Mutating an antibody Fv against ferrous iron transport protein A

The target is ferrous iron transport protein A from Fibrobacter.

Target sequence: MKNADFDGRLSLAEMGENRCGTVAQIEGDSRFISRIVSIGLTPGSAFTLLKNDGRSPVLVFCRDTVIAVNHKESSQIFVKVES

Starting Fv, numbered sequentially along each chain: VH: EVQLVESGGGLVQPGGSLRLSCAASGFTFSNAPMNWVRQAPGKGLEWVGEIRLKARSYTTHYAESVKGRFTISRDDSKNSLYLQMNSLKTEDTAVYYCARRSYGADDDDGSSPSFDPWGQGTTVTVSS VL: DIVMTQTPLSLSVTPGQPASISCKSSQSLLNFMGDIALNWVLQKPGQSPQRLIYEASNRDSGVPDRFSGSGSGTDFTLKISRVEAEDVGVYYCMQGLSEYTFGQGTKLEIK

Predicted starting complex, target first:
Amino acid sequence: MKNADFDGRLSLAEMGENRCGTVAQIEGDSRFISRIVSIGLTPGSAFTLLKNDGRSPVLVFCRDTVIAVNHKESSQIFVKVES
Amino acid sequence: EVQLVESGGGLVQPGGSLRLSCAASGFTFSNAPMNWVRQAPGKGLEWVGEIRLKARSYTTHYAESVKGRFTISRDDSKNSLYLQMNSLKTEDTAVYYCARRSYGADDDDGSSPSFDPWGQGTTVTVSS
Amino acid sequence: DIVMTQTPLSLSVTPGQPASISCKSSQSLLNFMGDIALNWVLQKPGQSPQRLIYEASNRDSGVPDRFSGSGSGTDFTLKISRVEAEDVGVYYCMQGLSEYTFGQGTKLEIK
Repeated sequence: MKNADFDGRLSLAEMGENRCGTVAQIEGDSRFISRIVSIGLTPGSAFTLLKNDGRSPVLVFCRDTVIAVNHKESSQIFVKVES
Repeated sequence: EVQLVESGGGLVQPGGSLRLSCAASGFTFSNAPMNWVRQAPGKGLEWVGEIRLKARSYTTHYAESVKGRFTISRDDSKNSLYLQMNSLKTEDTAVYYCARRSYGADDDDGSSPSFDPWGQGTTVTVSS
Repeated sequence: DIVMTQTPLSLSVTPGQPASISCKSSQSLLNFMGDIALNWVLQKPGQSPQRLIYEASNRDSGVPDRFSGSGSGTDFTLKISRVEAEDVGVYYCMQGLSEYTFGQGTKLEIK
């Protein structure tokens, strides 16, 4: 059943602009996870999504800095939208 | 204003084919997984399928009742979602809606998908 | 497949009186964040479906506070504290944990 790969989680790649969020989960090998954590996107971190046009790198504001995440990588960082 | 407008419905004979379109506006179409949902006359809602975004390789998922006969595609440069329906059966007769996968609402939290907005629907009739 | 079962399938309510709709899922709808993948959708006569409640209890923009959703695990309830004529329509619960499955719908009518 192909539907076994269904994924209902929200990633940075699907998140709208000017919304706040919290990093929930990062999927990838340990090198990928370490790199994402090292740039400041750790589970539990709050951020604001600044730009996401669906093609260019996703820009987020986190810990007083702007972080760019390429679009493919952004699909591996799962988040919750916060108020 | 966020809008979804379906088109392409009509009368078709069993075994025939039909292609539906859904035009999106008012949001960044390329960021959202998109869905087709149908409703047979006098019946409830039935999910048909979903297509993910480019970052997820445009992966598609289908209800078992349409698997192998229906194909969902999208053209992000045209803000358009498509449903190609082949080998149509009388039980495929329905109003077909497109719907955007969405999380939360304006000033509210969200981590689980829902559908907002829905289109107005386009009617497909499969009859001899 | 997650099966969604609604009761009752039809309700006839005097204006101003409360209404309550039950939805049961065949398995827990808790997601990876501990949020509930349960939605309520309203289809008014002659209209397309519209989101009413998401994540079991959160009202969509413009939904009156007389609507409230509750429940956890597998048992969910939509309540209308005082039914008005504009509330007529068919109410569907929908799960979004494993693909999407709708309940059979509950038709609300005014007596």

All structures and binding effects described here are computed predictions, not measurements.

Is heavy Asp108→Lys + light Glu99→Gly predicted to bring stronger binding than the starting design, our first reference? No, predicted binding weakens. Light Glu99 in CDR-L3 rests against target Phe6, which glycine hardly reaches. Heavy position 108 in CDR-H3 only grazes the target with either charge, while neighbouring heavy Asp109 loses its hydrogen bonds to target Ser83. The contacts do not settle which mutation is responsible.

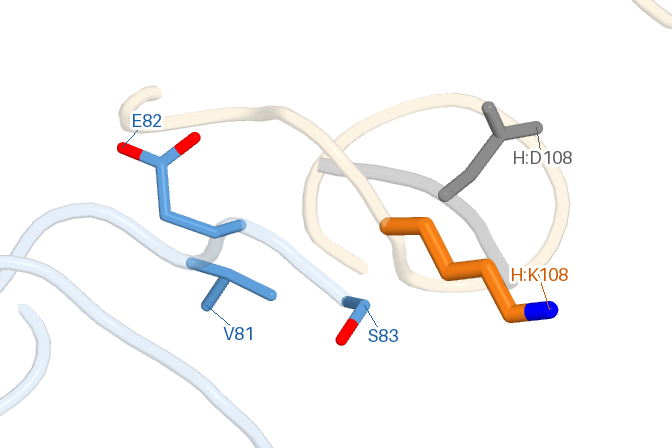
Heavy Asp108→Lys, with the old side chain in gray, the new one in orange, and target Val81, Glu82 and Ser83 in blue. The close-ups each come from a single predicted structure, whose polar contacts are dashed; only those that persist from model to model count as bonds in the text.

Does the heavy Pro33→Ser + heavy Asp108→Lys variant lose predicted affinity? No, it gains, and becomes the reference. In CDR-H1, serine gives up most of proline's contact with target Glu14, but nearby heavy Asn31 adds a hydrogen bond to target Asn52. Heavy Arg56 also settles against target Asp7, and heavy Lys108 stays peripheral. Removing proline may let the loop adjust, though neither mutation can take the credit alone.

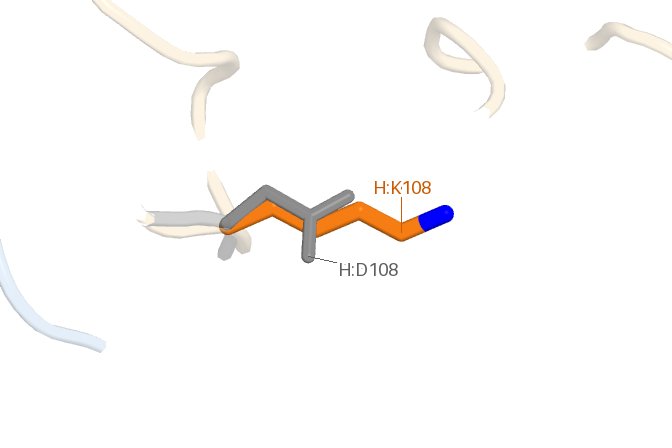
Heavy Asp108→Lys, with no target residue close enough to be drawn.

Is the heavy Asp107→Glu + light Met33→Leu variant expected to be worse at binding? Yes, far worse. In the reference, heavy Asp107 in CDR-H3 just brushes target Ser83, and light Met33 in CDR-L1 lies against target Ala24 and Lys80. The variant cannot be placed reliably on the target. Both mutations are conservative, and the old contacts do not explain so large a drop.

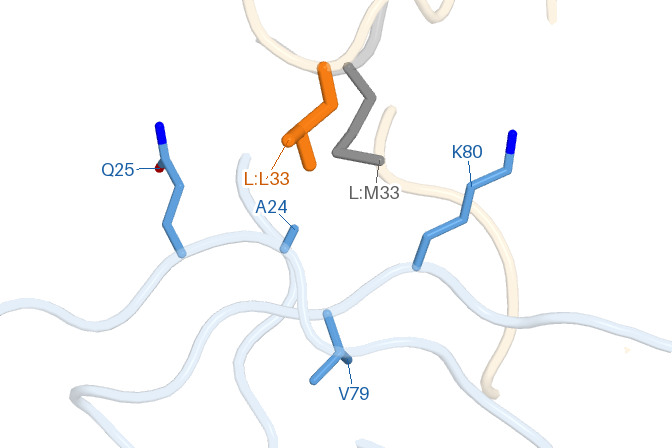
Light Met33→Leu, overlaid on the reference pose, with target Ala24, Gln25, Val79 and Lys80.

Does heavy Thr28→Val + heavy Ala105→Val strengthen modelled binding? No; it matches the reference, which stays. Valine is shaped much like threonine and keeps the CDR-H1 contact with target Asp53, suggesting that the hydroxyl is dispensable. In CDR-H3, heavy Val105 skims target Arg19 just as alanine does, so its extra bulk seems to find little use.

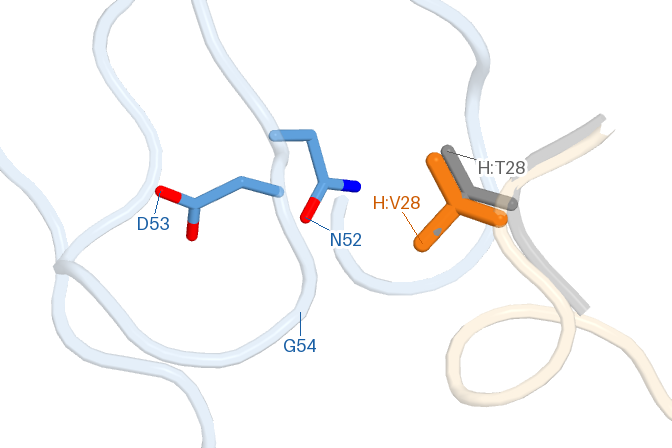
Heavy Thr28→Val beside target Asn52, Asp53 and Gly54.

Does the heavy Ala105→Tyr + heavy Asp109→Ser variant lose computed affinity? Yes, a great deal is lost. Heavy Asp109 in CDR-H3 lies against target Lys80 and Glu82 and hydrogen-bonds to the backbone of target Ser83. Serine shortens that reach, while tyrosine brings a large ring near target Arg19. Either could disturb the loop, but with no dependable model of this complex, the cause remains open.

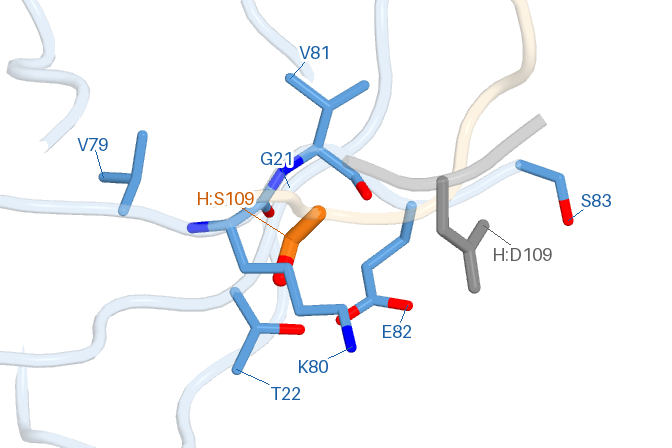
Heavy Asp109→Ser, overlaid on the reference pose, near target Lys80, Val81, Glu82 and Ser83.

Is the light Met33→Phe + light Glu99→Ala variant predicted to bind worse? No, it is about equivalent, and is not kept. The phenylalanine ring retains methionine's contacts with target Ala24 and Lys80 and extends to target Arg9 and Gln25. Alanine, meanwhile, loses most of the contact with target Phe6. The two effects may cancel, or both may be small.

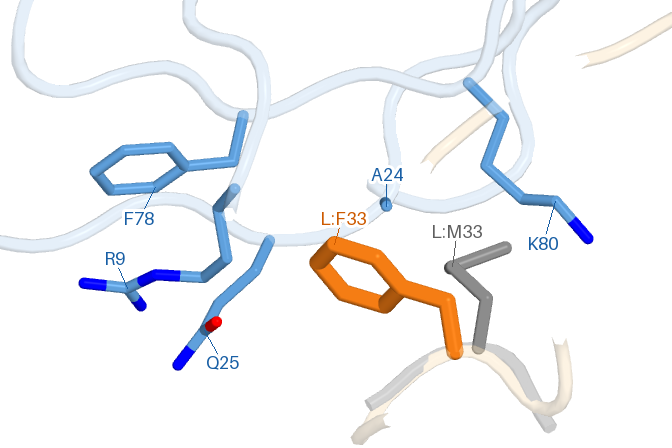
Light Met33→Phe among target Arg9, Ala24, Gln25 and Lys80.

Does heavy Arg52→Lys + heavy Tyr103→Arg bring stronger predicted binding? No, it weakens sharply, and no reliable bound arrangement emerges. Heavy Arg52 in CDR-H2 forms a salt bridge with target Glu14 and a hydrogen bond to the backbone of target Asp7, a double role that lysine may struggle to fill. Heavy Tyr103 in CDR-H3 lies along target Gly8, Arg9 and Leu10, hydrogen-bonding to that loop's backbone. Arginine there would remove the ring and put a positive charge near target Arg9. Either loss could be decisive.

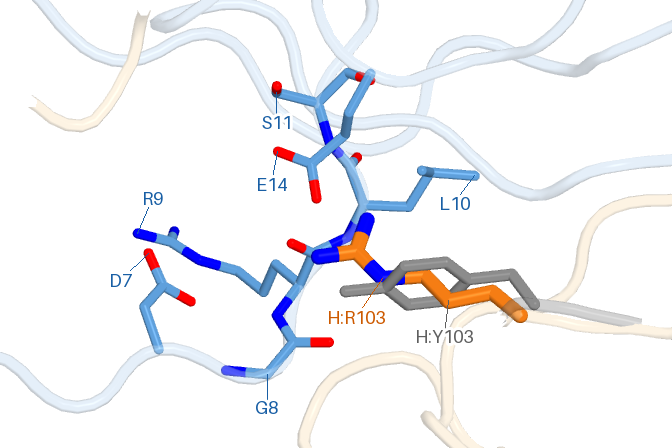
Heavy Tyr103→Arg, overlaid on the reference pose, with target Gly8, Arg9, Leu10 and Glu14.

Does the heavy Asn31→Thr + light Phe32→Asp variant lose modelled affinity? No, it gains, and is carried forward as the reference. Heavy Asn31 hydrogen-bonds to target Asn52, whereas threonine makes only glancing contacts. Light Phe32 in CDR-L1 covers target Arg9, Ala24 and Gln25, whereas aspartate merely grazes the last of these. Heavy Tyr103 does gain a backbone hydrogen bond to target Arg19, but both mutated sites lose contact, so the improvement has no clear structural explanation.

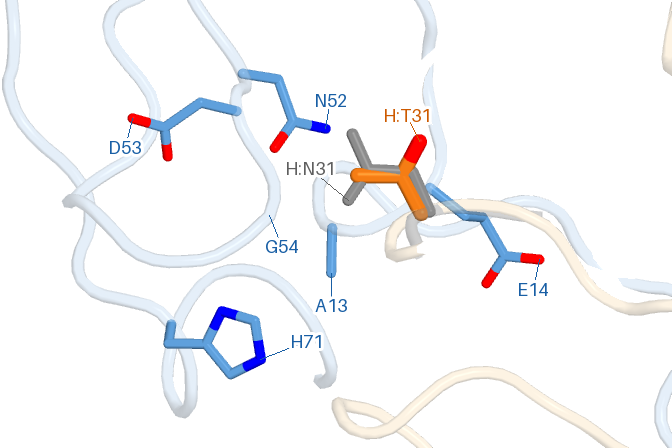
Heavy Asn31→Thr near target Ala13, Glu14, Asn52, Asp53 and Gly54.

Is the light Asp32→Phe + light Met33→Leu variant computed to be worse at binding? No, it is about equivalent, and the reference stands. The restored ring again covers target Arg9, Ala24 and Gln25, and leucine meets target Ala24 and Lys80. More contact on this patch brings no evident benefit. Light Leu33, part of an earlier large predicted loss, is tolerated in this setting.

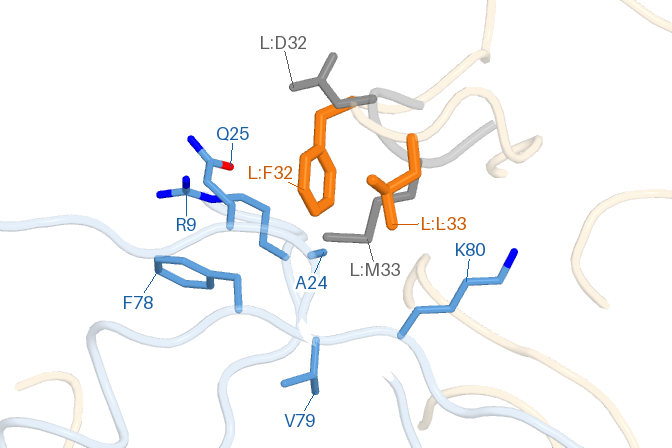
Light Asp32→Phe + light Met33→Leu with target Arg9, Ala24, Gln25 and Lys80.

Is heavy Thr31→Asn + heavy Asp107→Glu expected to strengthen binding? No; the prediction matches the reference, so neither is adopted. Asparagine recovers its hydrogen bonds to target Asn52, but heavy Thr28 loses its contact with target Asp53, and heavy Tyr103 its bond to target Arg19. These shifts may offset one another. Heavy Glu107, like aspartate, scarcely reaches target Ser83.

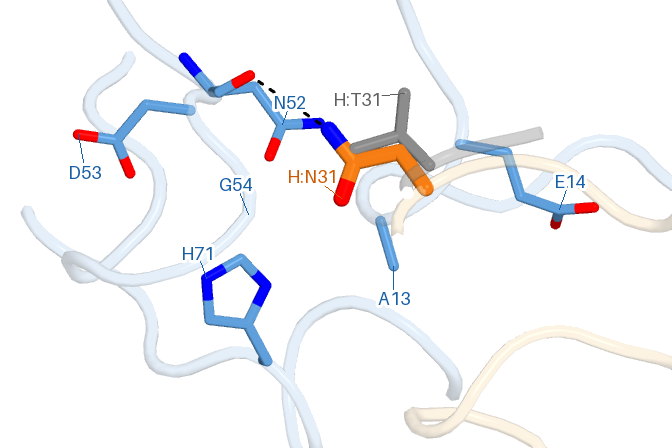
Heavy Thr31→Asn near target Asn52, Asp53 and Gly54.

Does the heavy Asp107→Glu + light Gly96→Ala variant lose predicted affinity? No, affinity is preserved in the model, and the reference is unchanged. The longer acid still only brushes target Ser83, and the added methyl group in CDR-L3 leaves the faint contact with target Phe6 much as it is. Both positions appear to have room for a small addition.

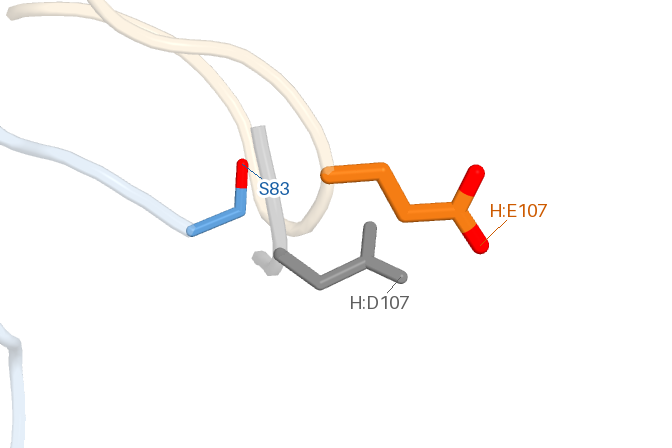
Heavy Asp107→Glu beside target Ser83.

Is the light Gly96→Ala + light Glu99→Gly variant modelled as a worse binder? No, it is about equivalent, and is set aside. Light Ala96 remains marginal. Light Gly99 gives up close contact with target Phe6, as does heavy His61, while heavy Trp47 picks up target Met1. The glutamate side chain thus seems dispensable here, which cautions against blaming it alone for the first step's result.

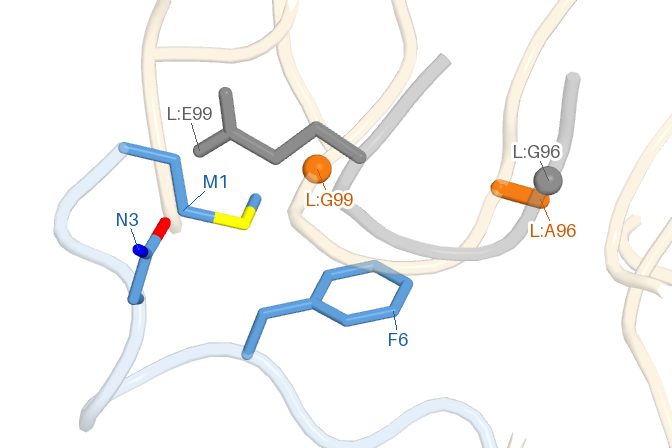
Light Gly96→Ala + light Glu99→Gly with target Met1, Asn3 and Phe6.

Does light Gly96→Ala + light Glu99→Leu bring stronger computed binding? No; it matches the reference, which is retained. Leucine offers a nonpolar surface to target Phe6 and also reaches target Asn3, while light Ala96 again does little. This step differs from the previous one only at light position 99, so glycine and leucine appear to serve about equally well there.

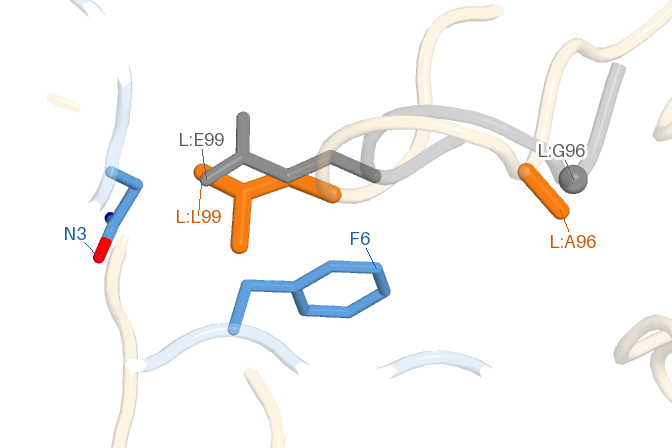
Light Gly96→Ala + light Glu99→Leu with target Asn3 and Phe6.

Does the heavy Asp109→Leu + light Ser98→Asn variant lose expected affinity? No, it holds level, without displacing the reference. Leucine removes a negative charge close to target Glu82 and lies instead against target Met15, Arg19 and Val81. In CDR-L3, asparagine turns a faint contact into hydrogen bonds with the backbone of target Met1 and Asn3. However, heavy Gly110 and Tyr103 lose their backbone bonds to target Val81 and Arg19, respectively, which may cancel the gains.

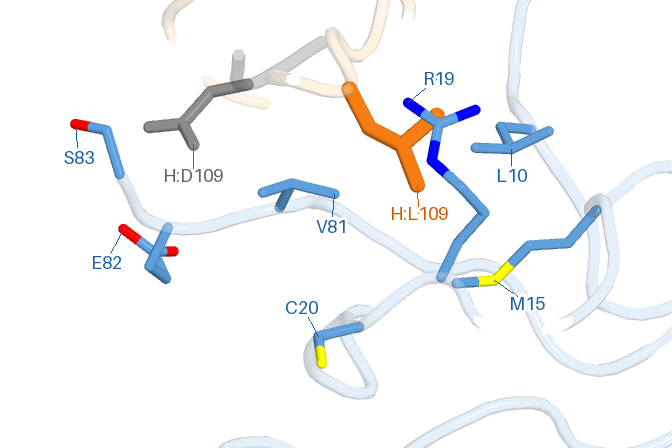
Heavy Asp109→Leu among target Met15, Arg19, Val81 and Glu82.

Is the heavy Glu50→Val + heavy Pro113→Thr variant predicted to be worse at binding? Yes, much worse. Valine in CDR-H2 makes closer contact with target Phe6, but threonine in CDR-H3 loses proline's fit against target Gly8. Heavy Tyr103 also loses its hold on that glycine and its bond to target Arg19. The rigid proline may help position CDR-H3, although removing the charge of heavy Glu50 could matter too.

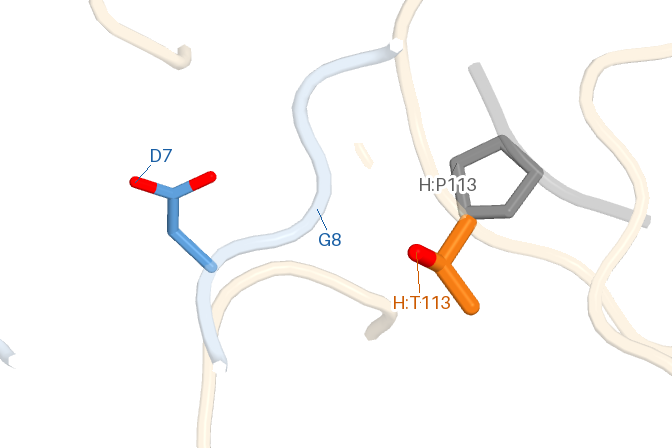
Heavy Pro113→Thr beside target Asp7 and Gly8.

Does light Asp35→Asn + light Tyr100→Ser strengthen modelled binding? No, it weakens. Neutral asparagine cannot keep the CDR-L1 salt bridge with target Lys80, and serine in CDR-L3 loses the aromatic contact that tyrosine makes with target Phe6. New hydrogen bonds elsewhere apparently fail to compensate. The share of each mutation is unknown.

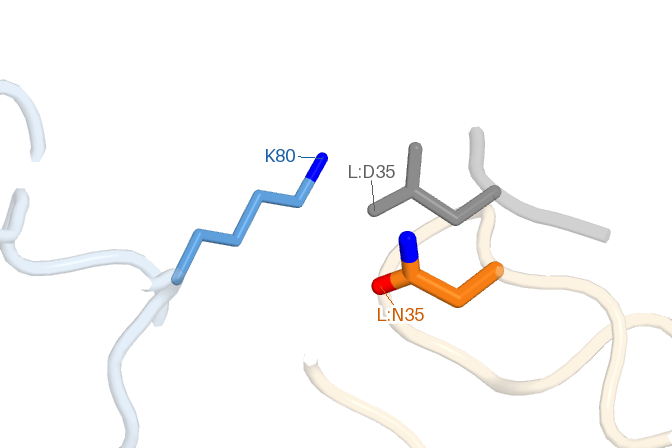
Light Asp35→Asn beside target Lys80.

Does the heavy Arg101→Ser + light Asp32→Glu variant lose computed affinity? Yes, and the loss is large. Heavy Arg101 in CDR-H3 hydrogen-bonds to the backbone of target Asp7, whereas serine makes no lasting contact. Heavy Tyr103 and Pro113 also slip from target Gly8. Light Glu32 gains a salt bridge with target Arg9, but the loosened grip of CDR-H3 probably outweighs it.

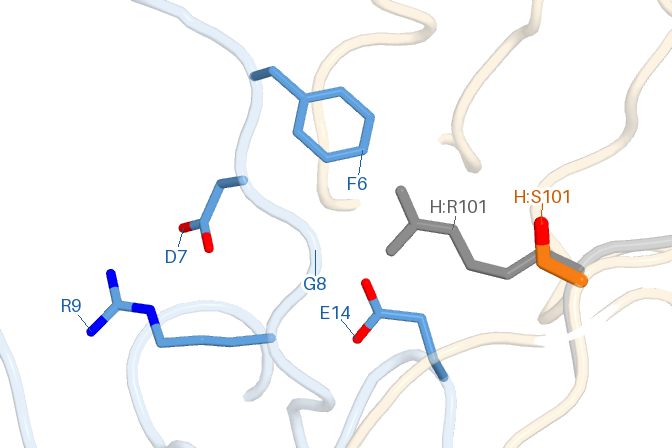
Heavy Arg101→Ser near target Phe6, Asp7, Gly8 and Arg9.

The best design carries heavy Asn31→Thr + heavy Pro33→Ser + heavy Asp108→Lys + light Phe32→Asp. It is predicted to bind far better than the start, with a confidently modelled interface.

Final sequence: VH: EVQLVESGGGLVQPGGSLRLSCAASGFTFSTASMNWVRQAPGKGLEWVGEIRLKARSYTTHYAESVKGRFTISRDDSKNSLYLQMNSLKTEDTAVYYCARRSYGADDKDGSSPSFDPWGQGTTVTVSS VL: DIVMTQTPLSLSVTPGQPASISCKSSQSLLNDMGDIALNWVLQKPGQSPQRLIYEASNRDSGVPDRFSGSGSGTDFTLKISRVEAEDVGVYYCMQGLSEYTFGQGTKLEIK

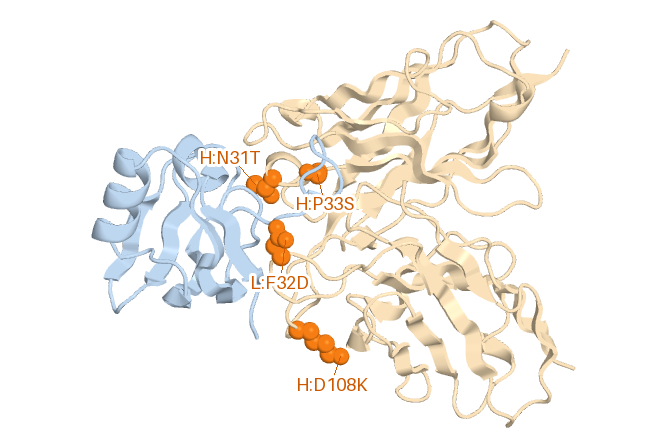
The whole final complex, with the target in pale blue, the binder in pale orange and side chains that differ from the start as orange spheres.

The predictions favor a binder that grips the target loop from Phe6 to Leu10, largely through its backbone. Heavy Arg52 and Arg101 supply long hydrogen-bond donors to target Asp7, heavy Tyr103 lays a hydrogen-bonding aromatic side chain along target Gly8 to Leu10, and heavy Pro113 fits against target Gly8. Each step that replaces one of these fares far worse, though always with a second mutation present.

Around this core, the favored design pairs opposite charges: heavy Arg52 with target Glu14, heavy Arg56 with target Asp7, and light Asp35 with target Lys80. It also keeps the ring of light Tyr100 on target Phe6. The predicted gains come in pairs outside the core, with small polar residues at heavy positions 31 and 33, lysine at heavy 108 and aspartate at light 32. Light positions 33 and 99 can accept varied side chains, depending on context, but extra contact there brings no clear reward.

Above all, the predictions argue against shortening or swapping heavy Arg52 and Arg101, removing the rings that meet the target loop, or trading these contacts for new ones at the edge.